# Reading a nanobody interface on a HicA toxin

The target is a HicA family toxin from Microbacteriaceae, part of a type II toxin-antitoxin system. The site spans a helix and the neighbouring strands, where hydrophobic patches sit among charged side chains.

Target sequence: MKAREVITKITSQGGELIRQRGSHRFFRIEVNGVVAHTTVSGKDRDDIPAGLLSKIDRDLAPALGKGWTKK

Starting nanobody: QVQLVESGGGLVQPGGSLRLSCVASGFTSSKYIMNWFRQAPGKEREFVAGVSSDDDGAYYADSVKGRFTVSRDDAKNTVYLQMNSLKPEDTGVYYCKRVDDRRGYSLWGQGTQVTVSS

Here is the predicted structure of the unmutated complex.
């Protein structure tokens, strides 16, 4: 899954870009009063390693539910 | 001294268009991530669109993707939200936000009302 695709899933759910340092983009989401944050590393066309994708899924799971990256 | 002022809201029929402006004073807006939020009556403030400081990348909520375009004009220190194909569910107060994650601050404008109604 490309970093661009992961970011699109985050922003489509209402996540906001809150910081960018080089290829590291930081996102915040709030759903029903639950706030969560994650970082997406990589340029838009880079593949996200499976370990990083699992961390991103876990980071936003309190707001979006576990496995939201697969939906 | 530092502020954001939104303008360009109004009453429009479904299918219409509006362009919102967010004029920054006291700082250079191109150095910051600039986001648009909206708040409908009885709902929480929600992300609409944003533009990065680094590469001018644009980001959109799913509900507005393909209809709204965020842009900036650095010469005027202004961020725009072009809203096309407006729907009644787009009704709300639209806020411009400067993101400053170094200190956990955010600078918000006072908002501009958008009403989409027949």
């Amino acid at each position: 899954m490309k970093a661009r695709e992961v970011i699109t899933k985050i922003t489509s759910q209402g996540g906001e870009l809150i910081r960018q340092r080089g290829s590291h983009r930081f996102f915040r989401i709030e759903v029903n009063g639950v706030v969560a944050h994650t970082t997406v590393s990589g340029k838009d066309r880079d593949d996200i390693p499976a370990g990083l994708l699992s961390k991103i899924d876990r980071d936003l799971a309190p707001a979006l539910g576990k496995g939201w990256t697969k939906k | 001294q530092v502020q954001l002022v939104e303008s360009g809201g109004g009453l429009v029929q479904p299918g219409g268009s509006l362009r919102l402006s967010c004029v920054a004073s006291g700082f250079t807006s191109s150095k910051y991530i600039m986001n648009w939020f909206r708040q409908a009556p009885g709902k929480e403030r929600e992300f609409v669109a944003g533009v990065s400081s680094d590469d001018d990348g644009a980001y959109y909520a799913d509900s507005v993707k393909g209809r709204f375009t965020v842009s900036r004009d650095d010469a005027k220190n202004t961020v725009y939200l072009q809203m096309n194909s407006l729907k009644p569910e787009d009704t709300g107060v639209y806020y411009c936000k400067r993101v400053d994650d170094r200190r956990g601050y955010s600078l918000w404008g006072q908002g501009t009302q958008v009403t989409v109604s027949s």

Every structure and binding outcome here comes from computer modelling, with nothing measured. Numbering runs sequentially along each chain, without an antibody scheme. Each mutant is compared with the parent, the best design so far.

## I33V/D101T

Does I33V/D101T bind more tightly than the parent?

Result: No, far less tightly, the model predicts.

In the parent, CDR1's Ile33 rests on target Leu17, Ile18 and Arg19, while CDR3's Asp101 forms a salt bridge with Arg19. The mutant has no reliable pose. Reduced packing or the lost charge could be responsible.

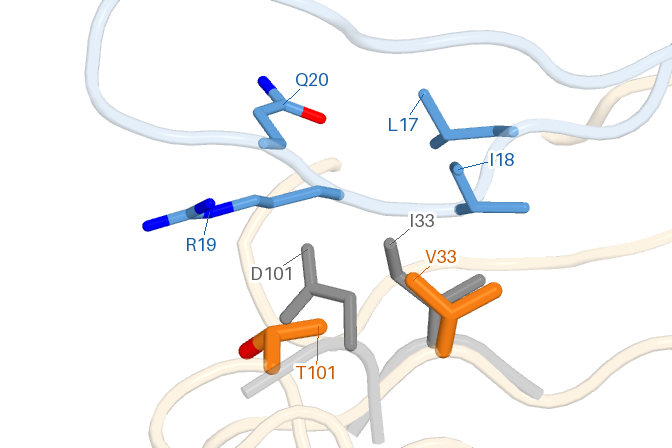
I33V/D101T near target Leu17 to Gln20, with old side chains gray, new ones orange and target residues blue. The close-ups each come from a single predicted structure, whose polar contacts are dashed; a bond that most other predictions lack is treated as absent in the text.

## N35D

Does N35D hurt or help binding?

Result: It is predicted to hurt badly.

The binder's Asn35 hydrogen-bonds to target Glu16 and the Leu17 backbone. Aspartate cannot donate those bonds and brings negative charge up to Glu16, which may explain why no convincing complex emerges.

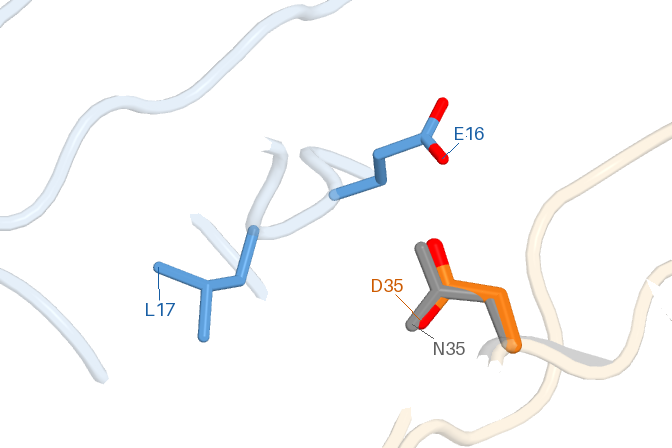
N35D beside target Glu16 and Leu17.

## G104D

Does G104D hold onto the target as well as the parent?

Result: Yes, about as well in the model.

Neither glycine nor aspartate at this CDR3 position makes a lasting target contact. The parent stays.

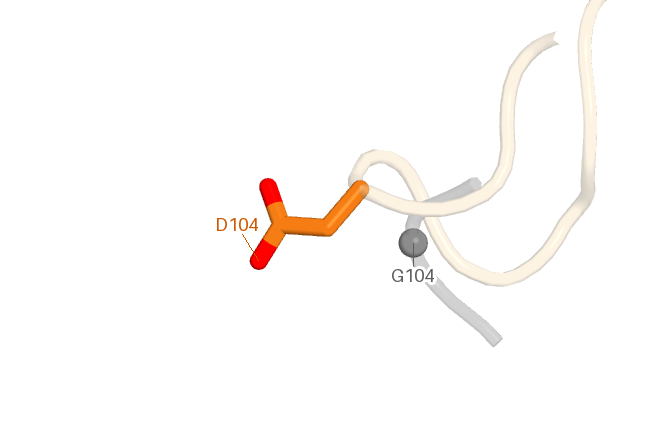
G104D, with no target residue close enough to show.

## I33Y/K97N

Is complex formation favoured or disfavoured by I33Y/K97N?

Result: Strongly disfavoured, by prediction.

Tyrosine may crowd Ile33's place against target Leu17 to Arg19, and asparagine gives up the salt bridge from CDR3's Lys97 to target Glu16. With no dependable pose, the effects cannot be separated.

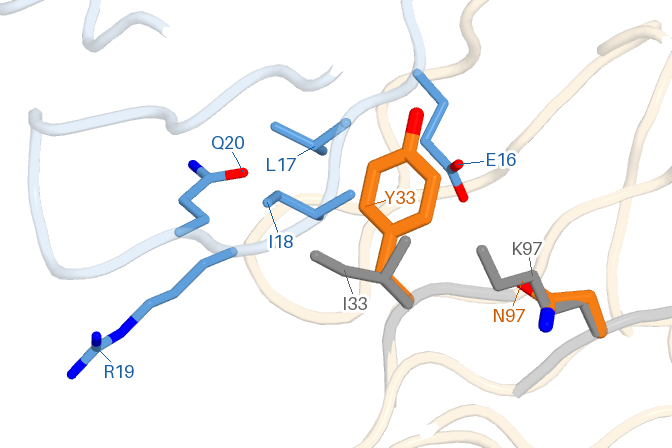
I33Y/K97N against target Glu16 to Gln20.

## D54L/A58T

Does D54L/A58T make the nanobody bind better?

Result: Yes, predicted binding goes up, and this becomes the parent.

In CDR2, Asp54 both hydrogen-bonds to and lies against target Gln20; leucine keeps only the packing. Position 58 has no steady contact before or after. Leucine may be cheaper to bury than a charge, but neither replacement can be credited alone.

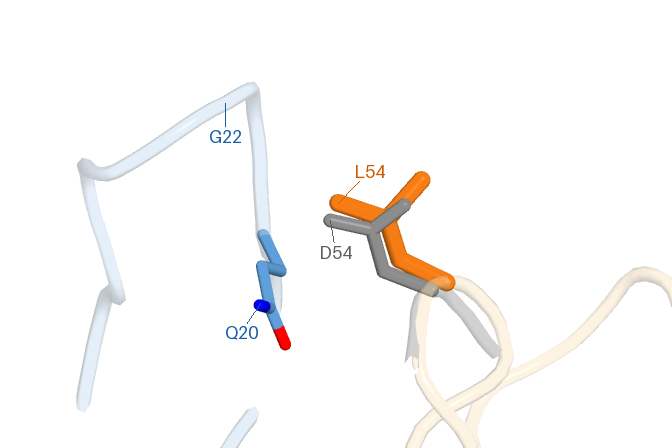
D54L near target Gln20 and Gly22.

## Y59G/D100L

Which way, if any, does Y59G/D100L move binding?

Result: Sharply downward in the prediction.

CDR2's Tyr59 covers target Ile7, Thr11 and Leu17 and hydrogen-bonds to Arg25, whereas CDR3's Asp100 only grazes target Ile18. The mutant finds no credible pose. Losing the ring is the likelier cause, though the pairing leaves that unproven.

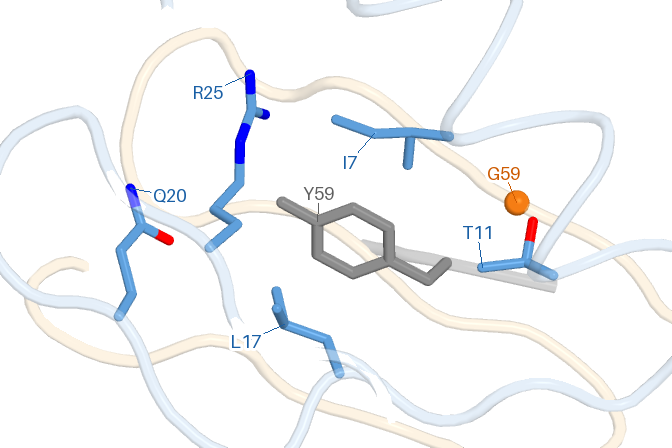
Y59G near target Ile7, Thr11, Leu17 and Arg25.

## N35G

Does N35G grip more tightly than the parent?

Result: No, its computed grip is much weaker.

Glycine removes the side chain that bonds to the target's Glu16 and Leu17 region, and the pose becomes uncertain. No charge is added this time, suggesting that the amide itself matters.

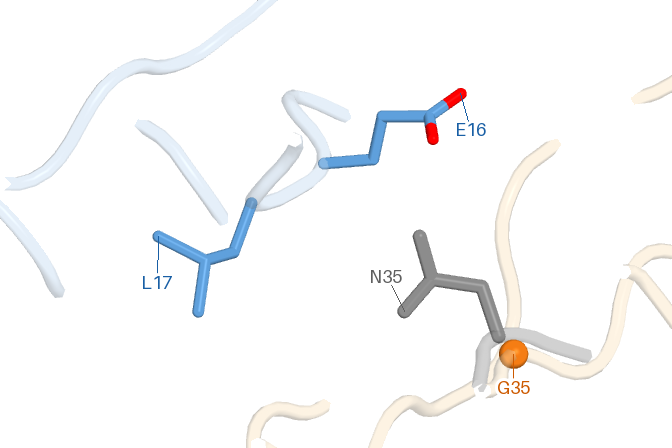
N35G beside target Glu16 and Leu17.

## S52E

Does S52E help or hurt?

Result: It hurts predicted binding severely.

CDR2's small Ser52 hydrogen-bonds to target Gln20. Glutamate is longer and charged, and probably cannot fit the same space; no trustworthy pose is found.

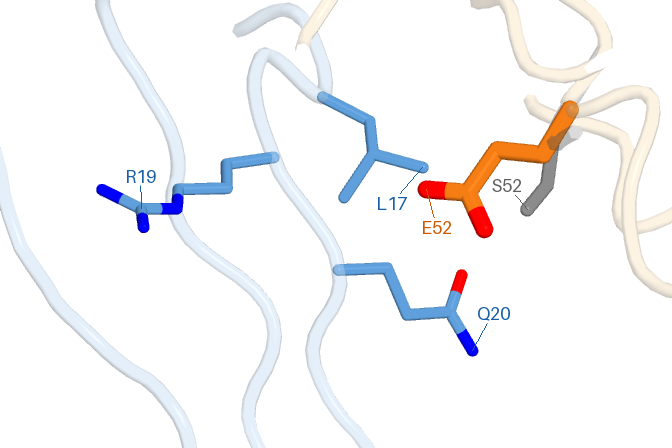
S52E near target Leu17, Arg19 and Gln20.

## R102E

Does R102E hold on as well as the parent?

Result: Yes, and even better in the model, so it is carried forward.

CDR3's Arg102 has no stable contact, but Glu102 makes a backbone hydrogen bond to target Arg21. Neighbouring Asp101 gains hydrogen bonds to Arg21 and the Gln20 backbone. The binder loses Tyr60's bond to target Thr11 and Val99's packing on Ile18. Reversing the charge plausibly helps the loop approach this arginine-rich stretch.

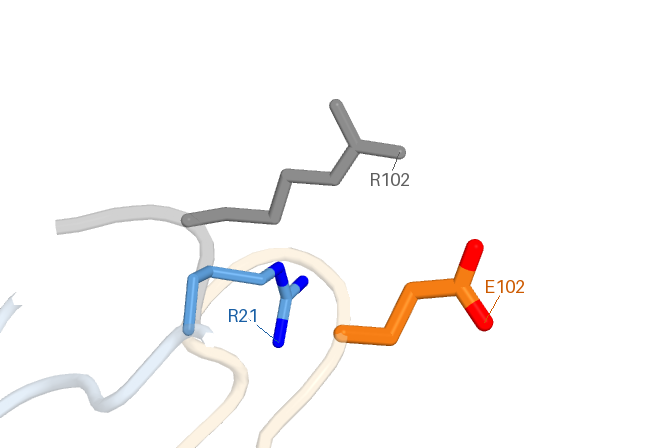
R102E beside target Arg21.

## Y59L/D101G

Does Y59L/D101G favour or disfavour the complex?

Result: The model heavily disfavours it.

Leucine lacks the ring and hydroxyl with which Tyr59 meets target Arg4, Ile7, Thr11, Leu17 and Arg25. Glycine removes Asp101's salt bridge, now to target Arg21. Either loss could explain the absence of a reliable pose.

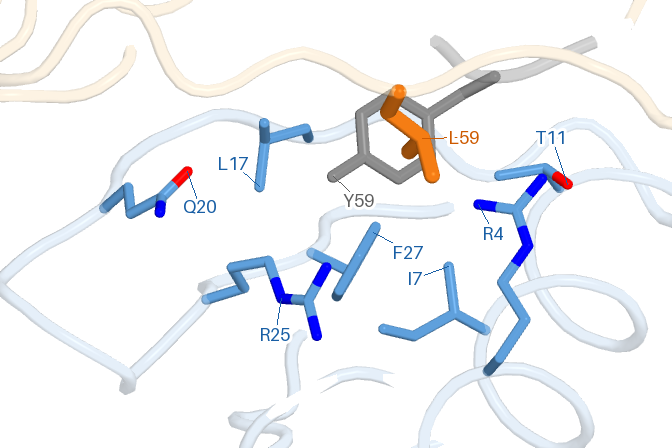
Y59L near target Arg4, Ile7, Thr11, Leu17 and Arg25.

## G104D on the current parent

Does G104D improve binding now?

Result: No, predicted binding is far worse.

Position 104 still makes no steady contact. Binder Asp101 loses its hydrogen bonds to target Gln20 and Arg21, while the Tyr60 and Val99 contacts return. Another acid near Glu102 may unsettle CDR3, although the contacts hardly explain so large a drop. A replacement tolerated in one parent can be costly in another.

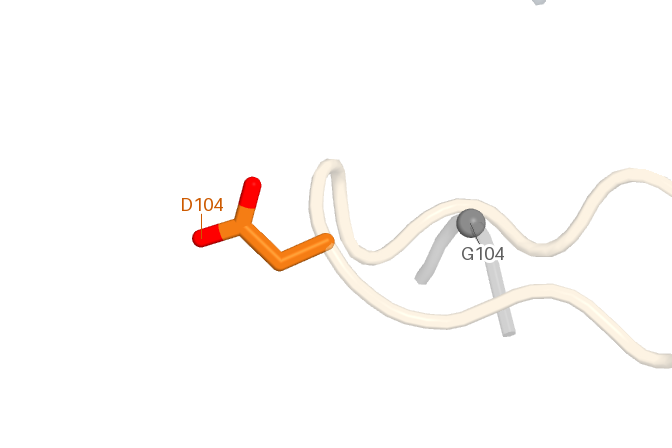
G104D, with no target residue within drawing range.

## N35W

In what direction does N35W move binding?

Result: Steeply downward, as computed.

In this parent, Asn35 hydrogen-bonds to the target's Leu17 backbone. Tryptophan is probably too bulky to preserve that bond, and leaves no convincing pose. Acidic, tiny and large substitutes all fare poorly here.

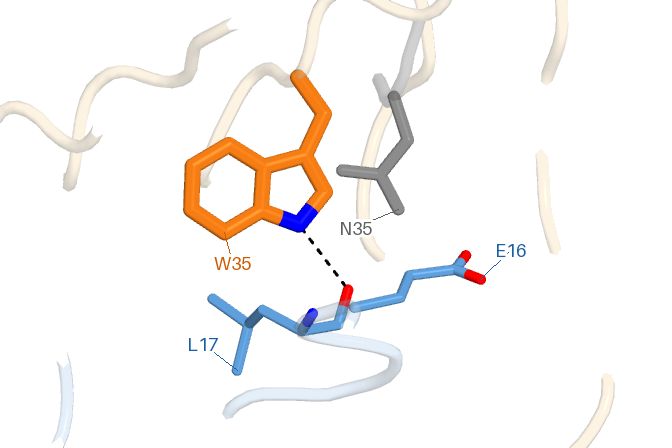
N35W beside target Glu16 and Leu17.

## Y59W

Does Y59W bind more tightly?

Result: No, it is expected to bind far less tightly.

Tryptophan stays aromatic but changes the shape presented to target Ile7, Thr11 and Leu17, and lacks the hydroxyl for Arg25. No dependable pose results, so aromatic character alone seems insufficient.

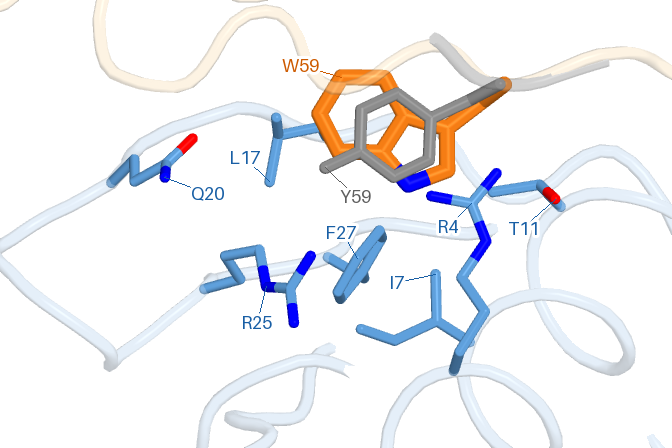
Y59W near target Ile7, Thr11, Leu17 and Arg25.

## L54K

Does L54K hurt or help?

Result: It hurts, by prediction.

Lysine lies against target Gln20 as leucine does. Elsewhere, binder Asp101 loses its hydrogen bonds to target Gln20 and Arg21, while Tyr60 and Val99 regain their contacts. Positive charge may be unwelcome near the target's arginines.

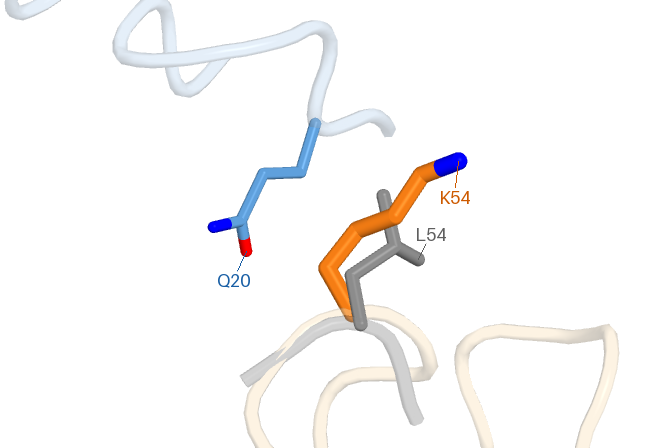
L54K against target Gln20.

## I33A/K97L

Does I33A/K97L keep the parent's hold?

Result: No, its modelled hold is much poorer.

Alanine strips away most of the side chain covering target Leu17 to Arg19, and leucine cannot pair with target Glu16. The pose is unresolved, and either change might be to blame.

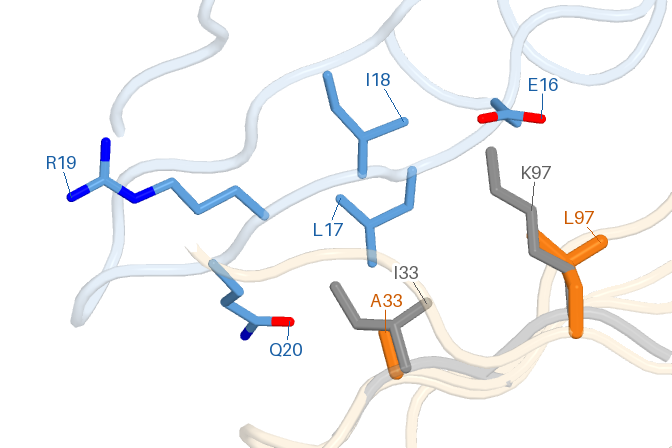
I33A/K97L against target Glu16 to Gln20.

## V99I

Is complex formation favoured or disfavoured by V99I?

Result: Favoured in the prediction, making this the new parent.

CDR3's Val99 only brushes target Ile18, whereas isoleucine packs against it. The extra carbon apparently closes a small gap between hydrophobic side chains.

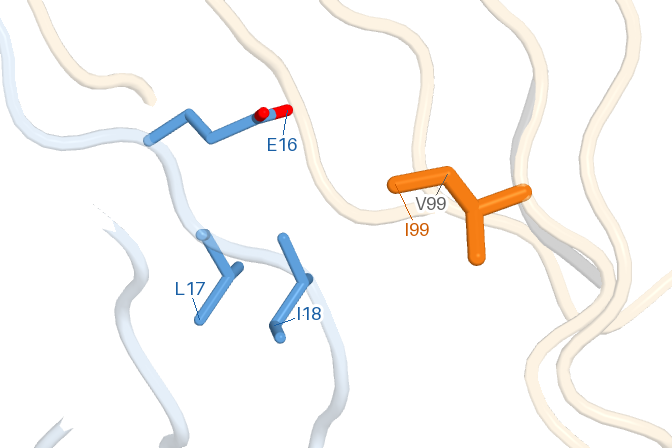
V99I near target Glu16, Leu17 and Ile18.

## I33V

Does I33V alone make binding better?

Result: No, predicted binding is worse.

Valine keeps contact with target Leu17 but no longer reaches Ile18 or Arg19, which likely explains the loss. The binder's Lys65 also loses a hydrogen bond to target Ser12.

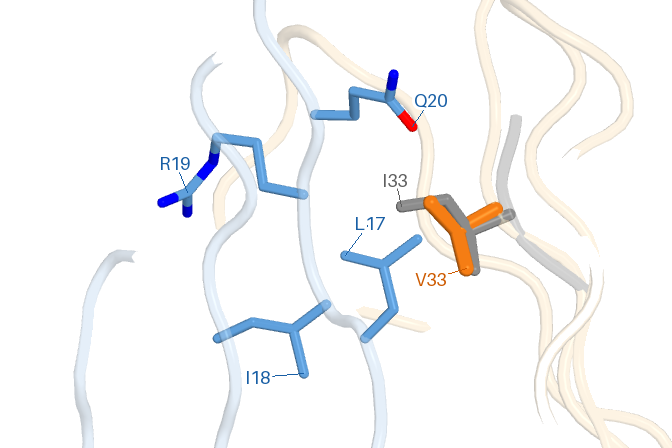
I33V near target Leu17, Ile18 and Arg19.

## I33N

Which way does I33N move binding?

Result: Far downward in the model.

Asparagine touches target Leu17 and hydrogen-bonds to Gln20, but abandons Ile18 and Arg19, and the pose shifts. Binder Ser52 gains bonds to target Arg25 and Asp44, and Phe47 moves from target Gly14 to Thr11. Binder Asn35 loses its bonds to Glu16 and Leu17. The new polar contacts seem a poor trade for the original fit.

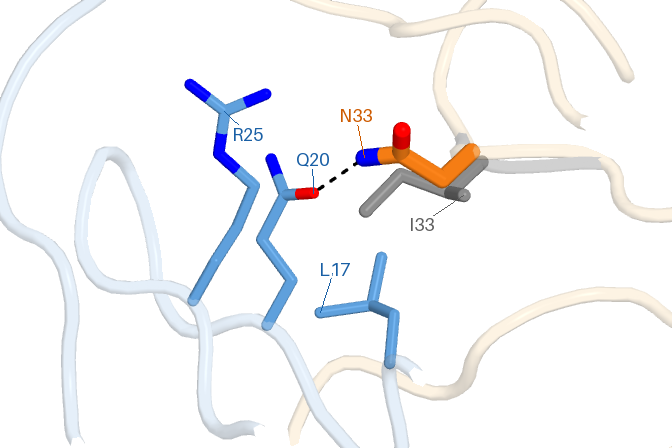
I33N near target Leu17, Gln20 and Arg25.

## The best design

The best design carries D54L/A58T/V99I/R102E. Its predicted binding is far better than the starting nanobody's, and its interface is modelled with confidence.

Final sequence: QVQLVESGGGLVQPGGSLRLSCVASGFTSSKYIMNWFRQAPGKEREFVAGVSSLDDGTYYADSVKGRFTVSRDDAKNTVYLQMNSLKPEDTGVYYCKRIDDERGYSLWGQGTQVTVSS

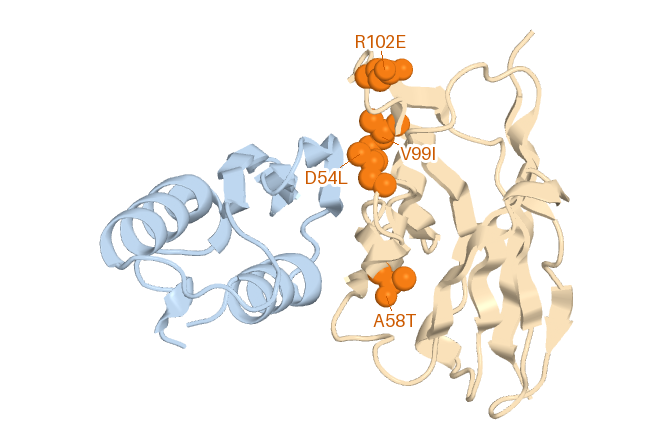
The final complex, with the target pale blue, the binder pale orange and changed side chains as orange spheres.

## What this target wants

The predictions favour a close fit along the target strand from Glu16 to Gln20. On the binder, that means isoleucine at 33 and 99 for hydrophobic packing, Asn35 for hydrogen bonding and small Ser52 beside target Gln20. Binder Tyr59 supplies a ring against the helix and a hydroxyl for target Arg25. Framework residues Phe37, Phe47, Tyr60, Asp62 and Lys65 extend the interface, though none is varied here.

Charge appears to work locally. The models favour glutamate over arginine at binder position 102 and leucine over lysine at 54, where leucine arrives together with Thr58. Lys97, paired with target Glu16, and Asp101 look worth keeping, although both are only replaced in double mutants.

The predictions argue against shrinking Ile33 or making it polar, replacing Asn35 or Tyr59, putting glutamate at 52, and adding Asp104 once Glu102 is present.